The target is the HPt domain-containing protein from Pseudoduganella rivuli, and the binder is a nanobody.

Target sequence: MRWNSVAACRMAWCFSPNLSISMKCAAMCAPAAPRPCASACATPPRFPSMAYRHIDPSKLLATVGGDVAGYRQLAGIYLATTPAIHEQLQQALAGGDCQRTARACHTLKTSVLLVGASEFGDMLQALERFAQHDEQAVLPLARAEVARLFSLVEEEVRQSLSD
Starting nanobody: DVQLVESGGGLVHPGGSLRLSCAASGRTSIIYGMGWFRQAPGKDREFVAAIILDDGTTYYADSVQGRFTISRDNDKNSVYLQMNSLKPEDTAVYYCAAAKKRYLLKLYREYDYWGRGTQVTVSS

In silico complex, binder last:
């Protein structure tokens, strides 16, 4: 679930071909009738948010000031470092180890929020809270869902590097 | 508000089968996950099965894996639990539950709406 388009969107931008034209029209003079901004709405979105369901590449790109090389470097670091953290989390969940679960959730949450994986980040935060309240018996129950979201996010980060 | 109504419980012999149904009504558009929990006398409520409604992903407790199947009919706002190879330890009140979230569906604290339950008894 996601998306978006218009005006206001301008700077916001309308630069490089990737995407979208925008926004000079409509706003010139102030005649009663707005310019044909309606017809300018034919511009498709530049960054197809529909391509990513579990991450938001624009979040990381904004963090590096629009630097695509910086994006690729940080996404690569994500892919290189998070599997070990995920494994530590899986071991902690399996053992019902509240302290190790809270630490691994906190660490992994930082990385997944950087790539805009808000659903996975929210789940990690909830799991961290369960661990902090010593709810040892529920921790193993989260293993399959953590693995599922980790894999989906990982796959989409890889996809964002293949363009 | 969301209301959940379970049906299909009953008495069966060991090795038998039952099919539970849960119909959701009300504001069902905010529900993203549904599941079944059970509670035997003197025990805590335990997870049985769950399904994510938009993509069909399922989760099962280890004790029922391979014997129980959760399924959905989004047109009828309903989920079903097919229970095969029933054992006496499956005897419990079975509760349908619905969640506004799509994660941690094995944890009963993440479910926002609950049915009243239906009794399943597996006995000789």
């Amino acid at each position: 679930m996601r998306w978006n388009s218009v005006a206001a969107c301008r700077m916001a931008w309308c630069f490089s071909p990737n995407l979208s034209i925008s926004m000079k029209c409509a706003a010139m003079c102030a005649p009663a009738a707005p310019r044909p901004c309606a017809s300018a709405c034919a511009t498709p979105p530049r960054f197809p948010s529909m391509a990513y369901r579990h991450i938001d590449p624009s979040k990381l790109l904004a963090t590096v000031g629009g630097d695509v090389a910086g994006y690729r470097q940080l996404a690569g670091i994500y892919l290189a470092t998070t599997p070990a953290i995920h494994e530590q989390l899986q071991q902690a969940l399996a053992g019902g180890d509240c302290q190790r679960t809270a630490r691994a959730c906190h660490t992994l949450k930082t990385s997944v929020l950087l790539v805009g994986a808000s659903e996975f980040g929210d789940m990690l935060q909830a799991l961290e809270r369960f661990a902090q309240h010593d709810e040892q018996a529920v921790l193993p129950l989260a293993r399959a869902e953590v693995a599922r979201l980790f894999s989906l996010v990982e796959e989409e980060v890889r996809q964002s590097l293949s363009d | 508000d969301v209301q959940l109504v379970e049906s299909g419980g009953g008495l069966v012999h060991p090795g038998g089968s039952l099919r539970l149904s849960c119909a959701a009504s009300g504001r069902t558009s905010i529900i993203y996950g549904m599941g079944w929990f059970r509670q035997a006398p003197g025990k805590d409520r335990e997870f049985v099965a769950a399904i994510i409604l938009d993509d069909g992903t399922t989760y099962y407790a280890d004790s029922v894996q391979g014997r129980f199947t959760i399924s959905r009919d989004n047109d009828k706002n309903s989920v079903y639990l097919q229970m095969n190879s029933l054992k006496p330890e499956d005897t419990a009140v079975y509760y349908c539950a619905a969640a506004k979230k799509r994660y941690l569906l094995k944890l009963y604290r993440e479910y926002d709406y609950w049915g009243r339950g239906t009794q399943v008894t597996v006995s000789s």

Everything below, structures and outcomes alike, comes out of computation; nobody has tested any of it at the bench. Residues are numbered sequentially along each chain.

The first mutant carries D54K in CDR2 and R109Y in CDR3. Checked D54K + R109Y in silico; looks like a binder downgrade. In the starting design, binder Arg109 forms a salt bridge with target Glu135, while binder Asp54 only grazes target Arg53. The mutant's own contacts can't be read reliably. Tyrosine has no positive charge to pair with Glu135, which probably hurts, but the two replacements aren't separated here. The start remains the incumbent.

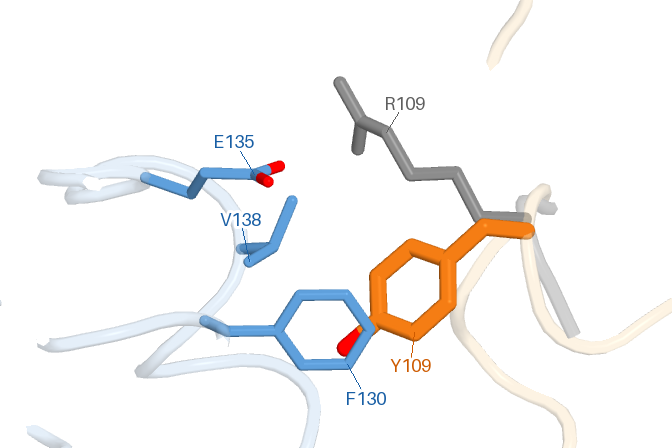
R109Y beside target Phe130, Glu135 and Val138, with the old side chain gray, the new one orange and the target blue; the mutant is laid onto the earlier pose. The close-ups each come from a single predicted structure, whose polar contacts are dashed; a bond that most other predictions lack is treated as absent in the text.

Next come S29F in CDR1 and I52M in CDR2. Predicted log: mut=S29F+I52M vs ref=the incumbent -> worse. Binder Ser29 has no lasting contact with the target, and binder Ile52 merely brushes target Arg148. No trustworthy placement exists for the new side chains, so the contacts don't explain the drop. The incumbent stays.

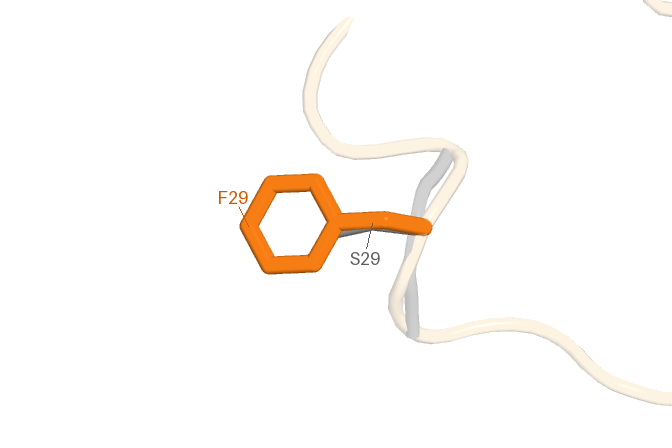
S29F, laid onto the earlier pose, with no target residue near enough to be drawn.

The next mutant changes three neighbors in CDR3: L104F, L105V and K106T. In silico, its affinity is about on par with the incumbent's. Before the change, binder Leu104 sits against target Met123 and Ala142, and the backbones of Leu104 and Leu105 both hydrogen-bond to target Glu145. Lys106 has only light contact with target Leu141 and Glu145. Phe104 and Val105 are still hydrophobic, which may be why the group is tolerated, though the new contacts are uncertain. The replacements are not carried forward.

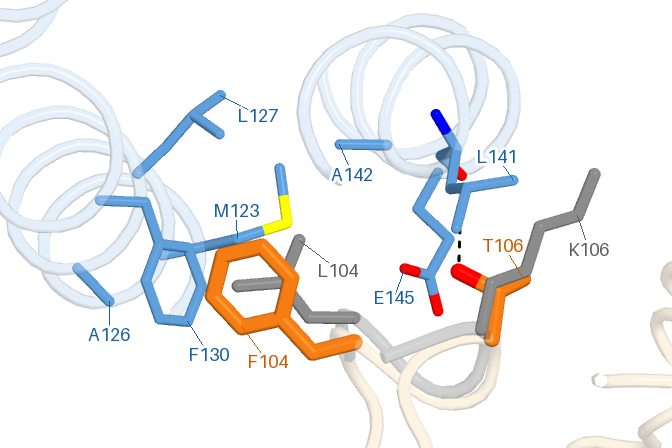
L104F and K106T near target Met123, Ala126, Leu127, Phe130, Leu141, Ala142 and Glu145.

Now a single replacement in CDR2, Y59N. So, Y59N versus the incumbent: the mutant is predicted to bind weaker. Binder Tyr59 rests on target Glu145 and hydrogen-bonds to target Arg148. Asparagine is polar but much smaller and lacks the aromatic ring, so it likely covers less of this edge. Its modelled position is too unsure to confirm that. Tyr59 stays.

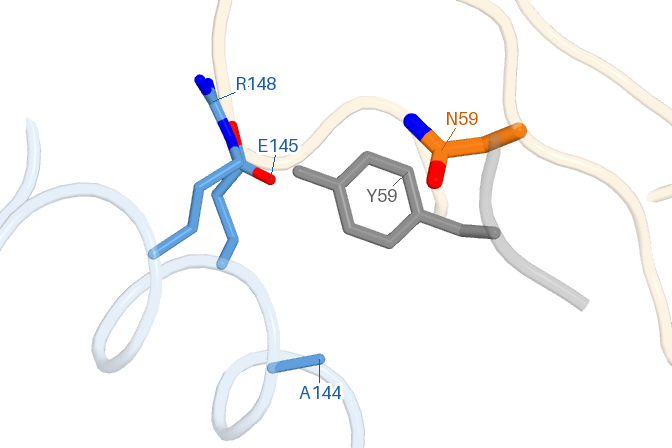
Y59N near target Ala144, Glu145 and Arg148.

R109F tests CDR3 position 109 alone. Checked R109F in silico; looks like a binder downgrade. Arg109 again starts with its salt bridge to target Glu135. Phenylalanine can't make one, and losing that charge pairing is the likeliest reason for the decline. With no second replacement to share the blame, this is cleaner evidence than R109Y gave. The incumbent keeps Arg109.

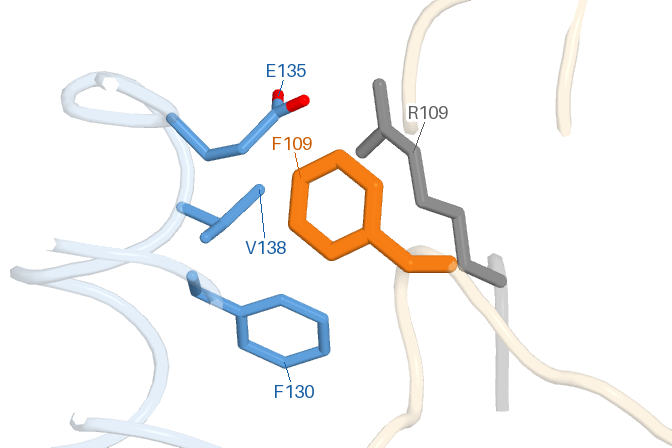
R109F near target Phe130, Glu135 and Val138.

The next mutant combines D55Y and T57I in CDR2 with E110H in CDR3. Predicted log: mut=D55Y+T57I+E110H vs ref=the incumbent -> worse. All three original residues sit at the margin: binder Asp55 and Thr57 skim target Arg148, and binder Glu110 skims target Phe130. One possible factor is that Tyr55 gives up a negative charge near Arg148, but the three can't be untangled. None is kept.

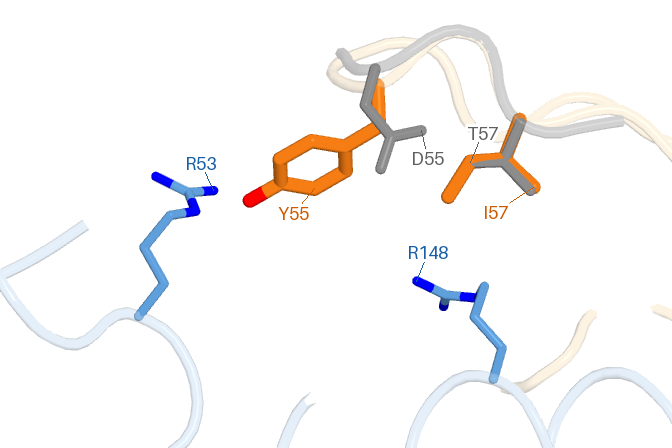
D55Y and T57I near target Arg53 and Arg148, laid onto the earlier pose.

D55N in CDR2 now joins R102F and Y103W in CDR3. In silico, this mutant's affinity declines relative to the incumbent. Binder Arg102 has a salt bridge with target Glu119, although target Arg53 puts a like charge nearby. Binder Tyr103 lies against target Glu119, Asp122 and Met123. Phe102 can't replace the charge pairing, a plausible cost, while the share due to Trp103 or Asn55 is unknown. The incumbent is unchanged.

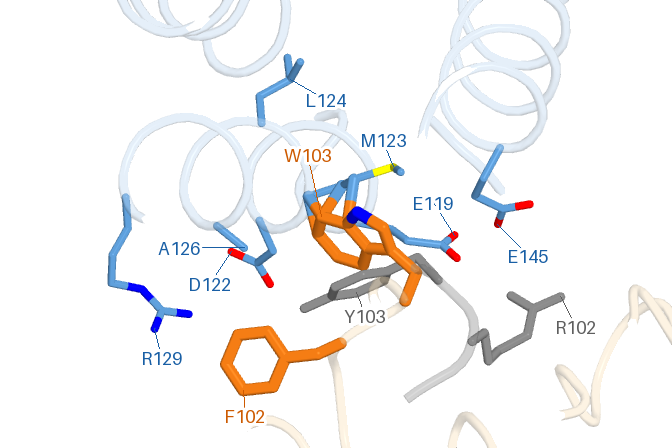
R102F and Y103W near target Glu119, Asp122, Met123, Leu124, Ala126, Arg129 and Glu145.

Positions 55, 57 and 110 return with different side chains: D55E, T57L and E110S. So, this mutant versus the incumbent: the mutant is predicted to bind tighter. Glu55 and Leu57 show no lasting target contact, and Ser110 still only touches target Phe130. The visible gain is elsewhere: binder Arg109 now also lies against Phe130. In exchange, Tyr59 loses its contact with target Glu145, and so does the backbone of Leu105. Removing Glu110's negative charge beside Arg109 may help, but that's a guess about a grouped result. All three replacements carry forward.

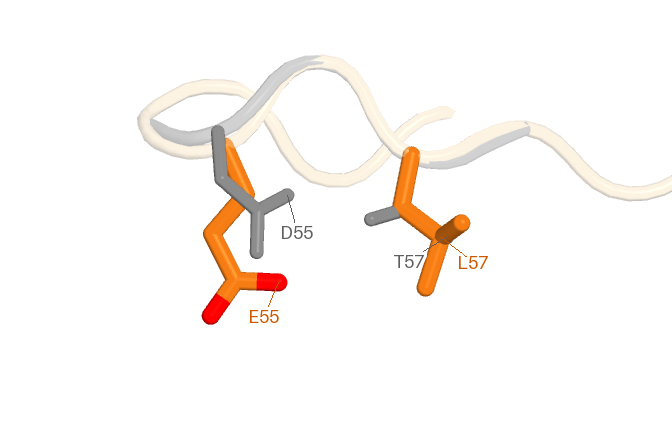
D55E and T57L, with the old binder laid onto the new pose and no target residue near enough to be drawn.

On that new incumbent, R102L and L107R alter two CDR3 positions. Checked R102L + L107R in silico; looks like a large binder downgrade. Binder Arg102 lies along target Glu119, and binder Leu107 fills a greasy patch made by target Phe130, Val138 and Leu141. Putting a charged arginine into that patch is probably costly, and Leu102 can't pair with Glu119 either. The split between them is unresolved, and both are dropped.

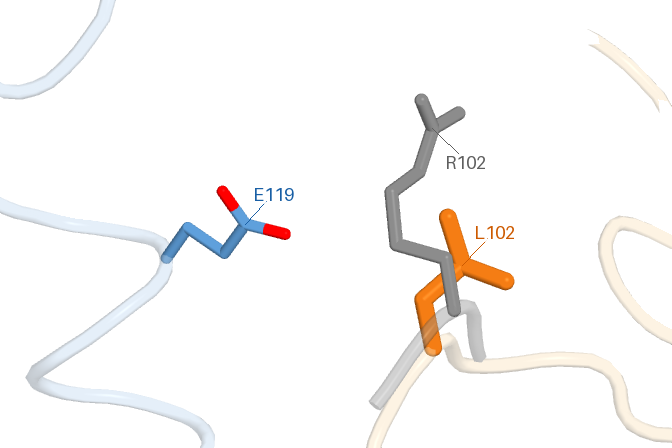
R102L near target Glu119, laid onto the earlier pose.

T28H and S29F go into CDR1 together. Predicted log: mut=T28H+S29F vs ref=the incumbent -> better. Neither original residue has a steady target contact. Now His28 lightly touches target Phe15, and the backbone of Phe29 hydrogen-bonds to the backbone of Phe15. The whole pose shifts too, so the gain can't be pinned on either side chain. S29F fared worse earlier alongside I52M, which makes its value depend on context. Both replacements carry forward.

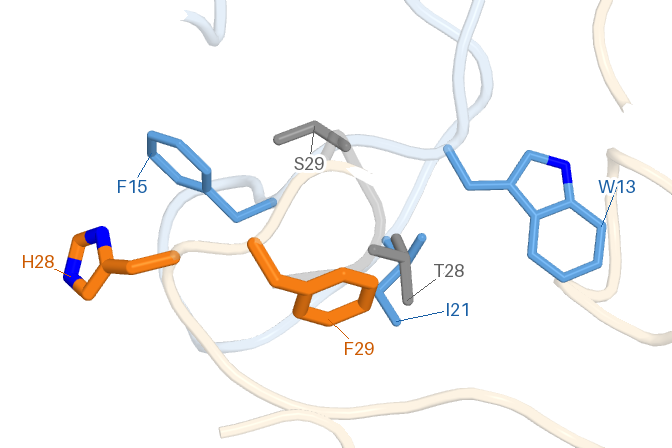
T28H and S29F near target Trp13, Phe15 and Ile21, with the old binder laid onto the new pose.

The next mutant has H28D and I30V in CDR1 plus R109D in CDR3. In silico, its affinity declines sharply relative to the incumbent. Binder His28 touches target Phe15, Ile30 sits against target Cys29 and Ala30, and Arg109 contacts target Phe130 and Glu135, with a salt bridge to the latter. Asp109 would set negative against negative at Glu135, a likely contributor, though not an isolated one. The incumbent stands.

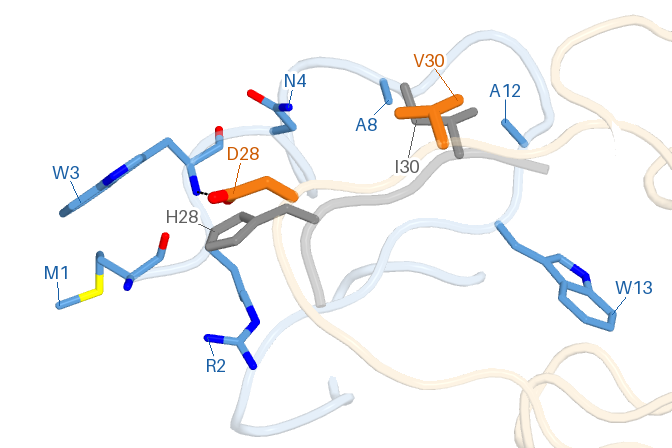
H28D and I30V near target Met1, Arg2, Trp3, Asn4, Ala8, Ala12 and Trp13.

G26F is a lone replacement at the start of CDR1. So, G26F versus the incumbent: the mutant is predicted to bind far weaker. Binder Gly26 has only a slight contact with target Ile21. Phenylalanine is vastly bulkier, so crowding is a reasonable suspicion, but no dependable pose shows it. Gly26 stays.

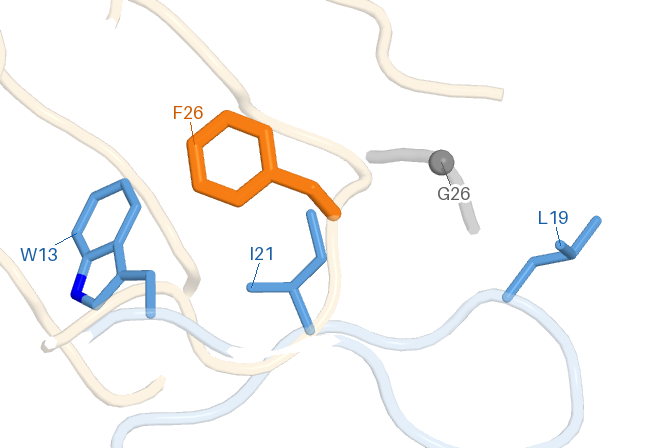
G26F near target Trp13, Leu19 and Ile21, laid onto the earlier pose.

R102H replaces one CDR3 side chain. Checked R102H in silico; looks like a binder upgrade. Arg102 has its salt bridge and packing with target Glu119, but also a like charge close by in target Arg10. His102 still lies against Glu119 and hydrogen-bonds to it. Easing the repulsion from Arg10 while keeping a polar partner for Glu119 fits the gain. Leu57 does lose a contact with target Arg148. His102 carries forward.

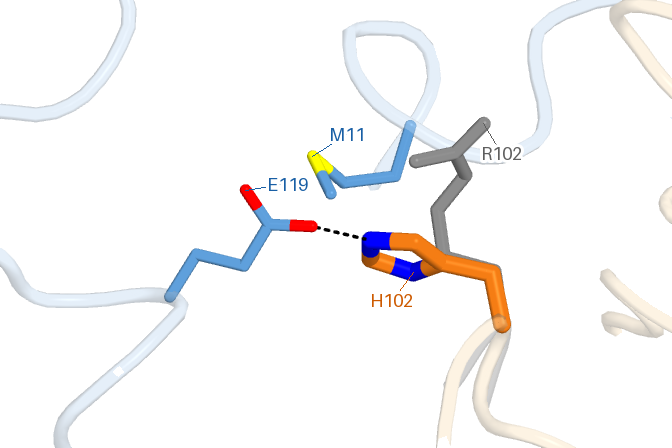
R102H near target Met11 and Glu119, with the old binder laid onto the new pose.

I30M in CDR1 is paired with L53I in CDR2. Predicted log: mut=I30M+L53I vs ref=the incumbent -> far worse. Binder Ile30 only lightly meets target Ala12, and binder Leu53 has no steady target contact. Both replacements stay hydrophobic, and the contacts don't account for so large a drop. Neither is kept.

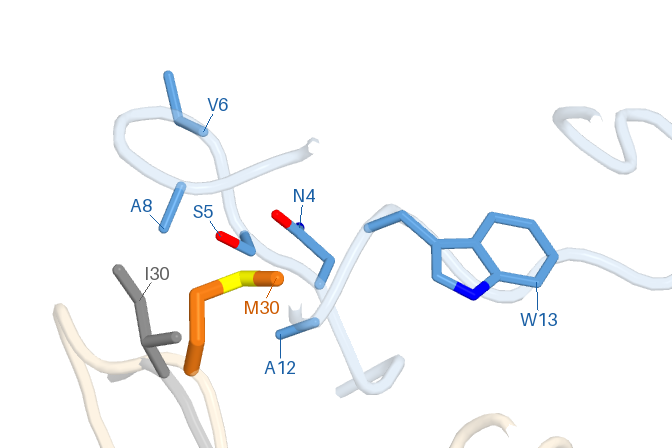
I30M near target Asn4, Ser5, Val6, Ala8, Ala12 and Trp13, laid onto the earlier pose.

Y103M and L104R hit the middle of CDR3. In silico, this mutant's affinity falls far below the incumbent's. Binder Tyr103 packs against target Asp122 and Met123. Leu104 nestles among target Met123, Leu127, Phe130 and Ala142, with its backbone hydrogen-bonded to target Glu145. A charged Arg104 is a poor match for those mostly hydrophobic neighbors, which probably matters, but Met103 may contribute. The incumbent holds.

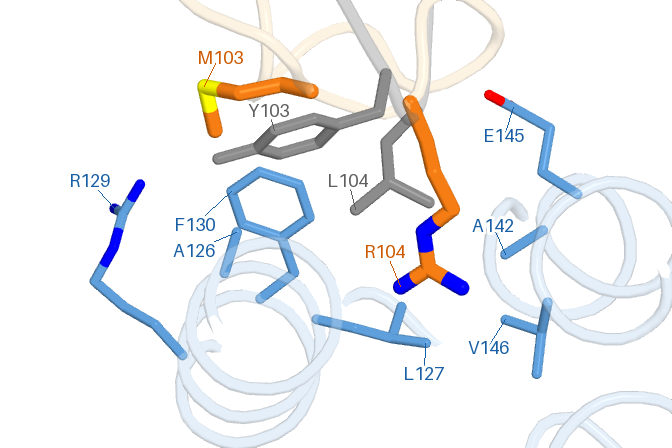
Y103M and L104R near target Ala126, Leu127, Arg129, Phe130, Ala142, Glu145 and Val146, laid onto the earlier pose.

Y103D examines position 103 by itself. So, Y103D versus the incumbent: the mutant is predicted to bind far weaker. Tyr103 starts with the same packing on target Asp122 and Met123. Aspartate loses the aromatic ring and brings a negative charge toward Asp122, so repulsion is a sensible inference. Tyr103 remains.

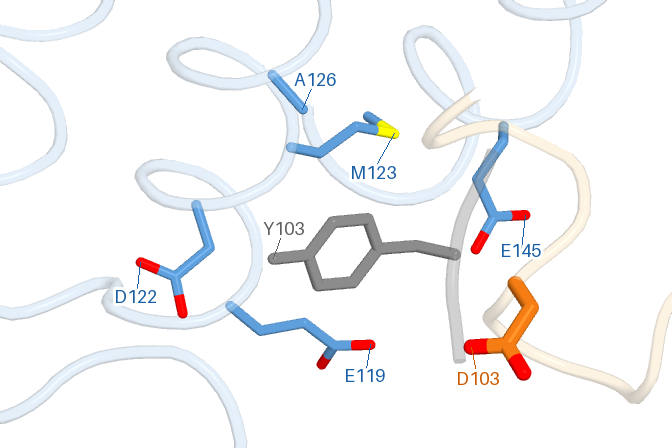
Y103D near target Glu119, Asp122, Met123, Ala126 and Glu145.

M34L in CDR1 comes with L105K and L107F in CDR3. Checked M34L + L105K + L107F in silico; looks like a large binder downgrade. Binder Met34 has no steady target contact, Leu105 just reaches target Glu145, and Leu107 packs among target Phe130, Val138, Leu141 and Ala142. Phe107 is hydrophobic but larger, so a tight fit there may be part of the problem. The grouping leaves that open, and the incumbent is unchanged.

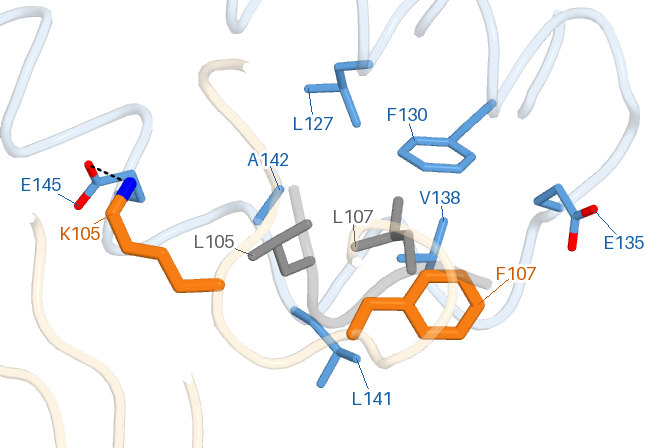
L105K and L107F near target Leu127, Phe130, Glu135, Val138, Leu141, Ala142 and Glu145.

The overall best is therefore the R102H mutant, which also carries T28H, S29F, D55E, T57L and E110S. It is predicted to bind far better than the start, with moderate confidence in its modelled interface.

Final nanobody: DVQLVESGGGLVHPGGSLRLSCAASGRHFIIYGMGWFRQAPGKDREFVAAIILDEGLTYYADSVQGRFTISRDNDKNSVYLQMNSLKPEDTAVYYCAAAKKHYLLKLYRSYDYWGRGTQVTVSS

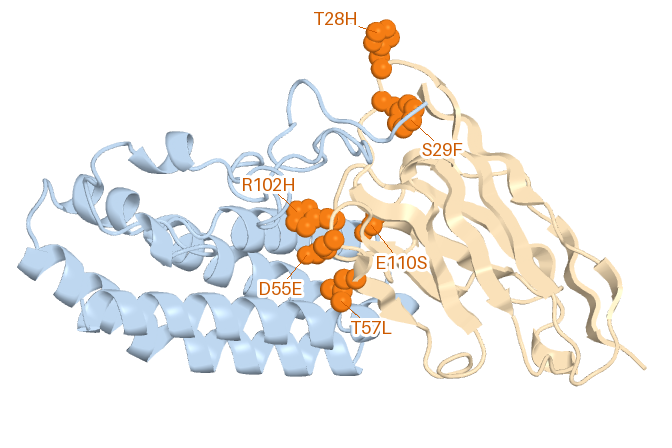
The whole final complex, target pale blue and binder pale orange, with side chains that differ from the start as orange spheres.

What the predictions favor for this target is a CDR3-led interface. Leu107 belongs in the patch formed by target Phe130, Val138, Leu141 and Ala142; mutants with arginine or phenylalanine there do far worse, always in company. Leu104 serves the adjoining surface around Met123 and Leu127. Phenylalanine is tolerated there within a group, whereas arginine appears in a mutant that falls badly.

Around that core, polar partners matter. Keep Arg109 for target Glu135: phenylalanine alone is worse, and the mutants with tyrosine or aspartate also lose. At 102, histidine improves on arginine opposite Glu119, while phenylalanine and leucine appear only in losing groups. Keep Tyr103 against Asp122 and Met123, and avoid aspartate there. Tyr32, on target Met11 and Ala12, and Tyr108, which hydrogen-bonds to Glu135 and packs on Val138, also support the final model, but neither has been varied.

At the edges, be more cautious. Gly26 looks intolerant of phenylalanine, and Tyr59 beat asparagine in the starting design. The His28/Phe29 pair and the Glu55/Leu57/Ser110 trio are favored as sets, without showing which member helps.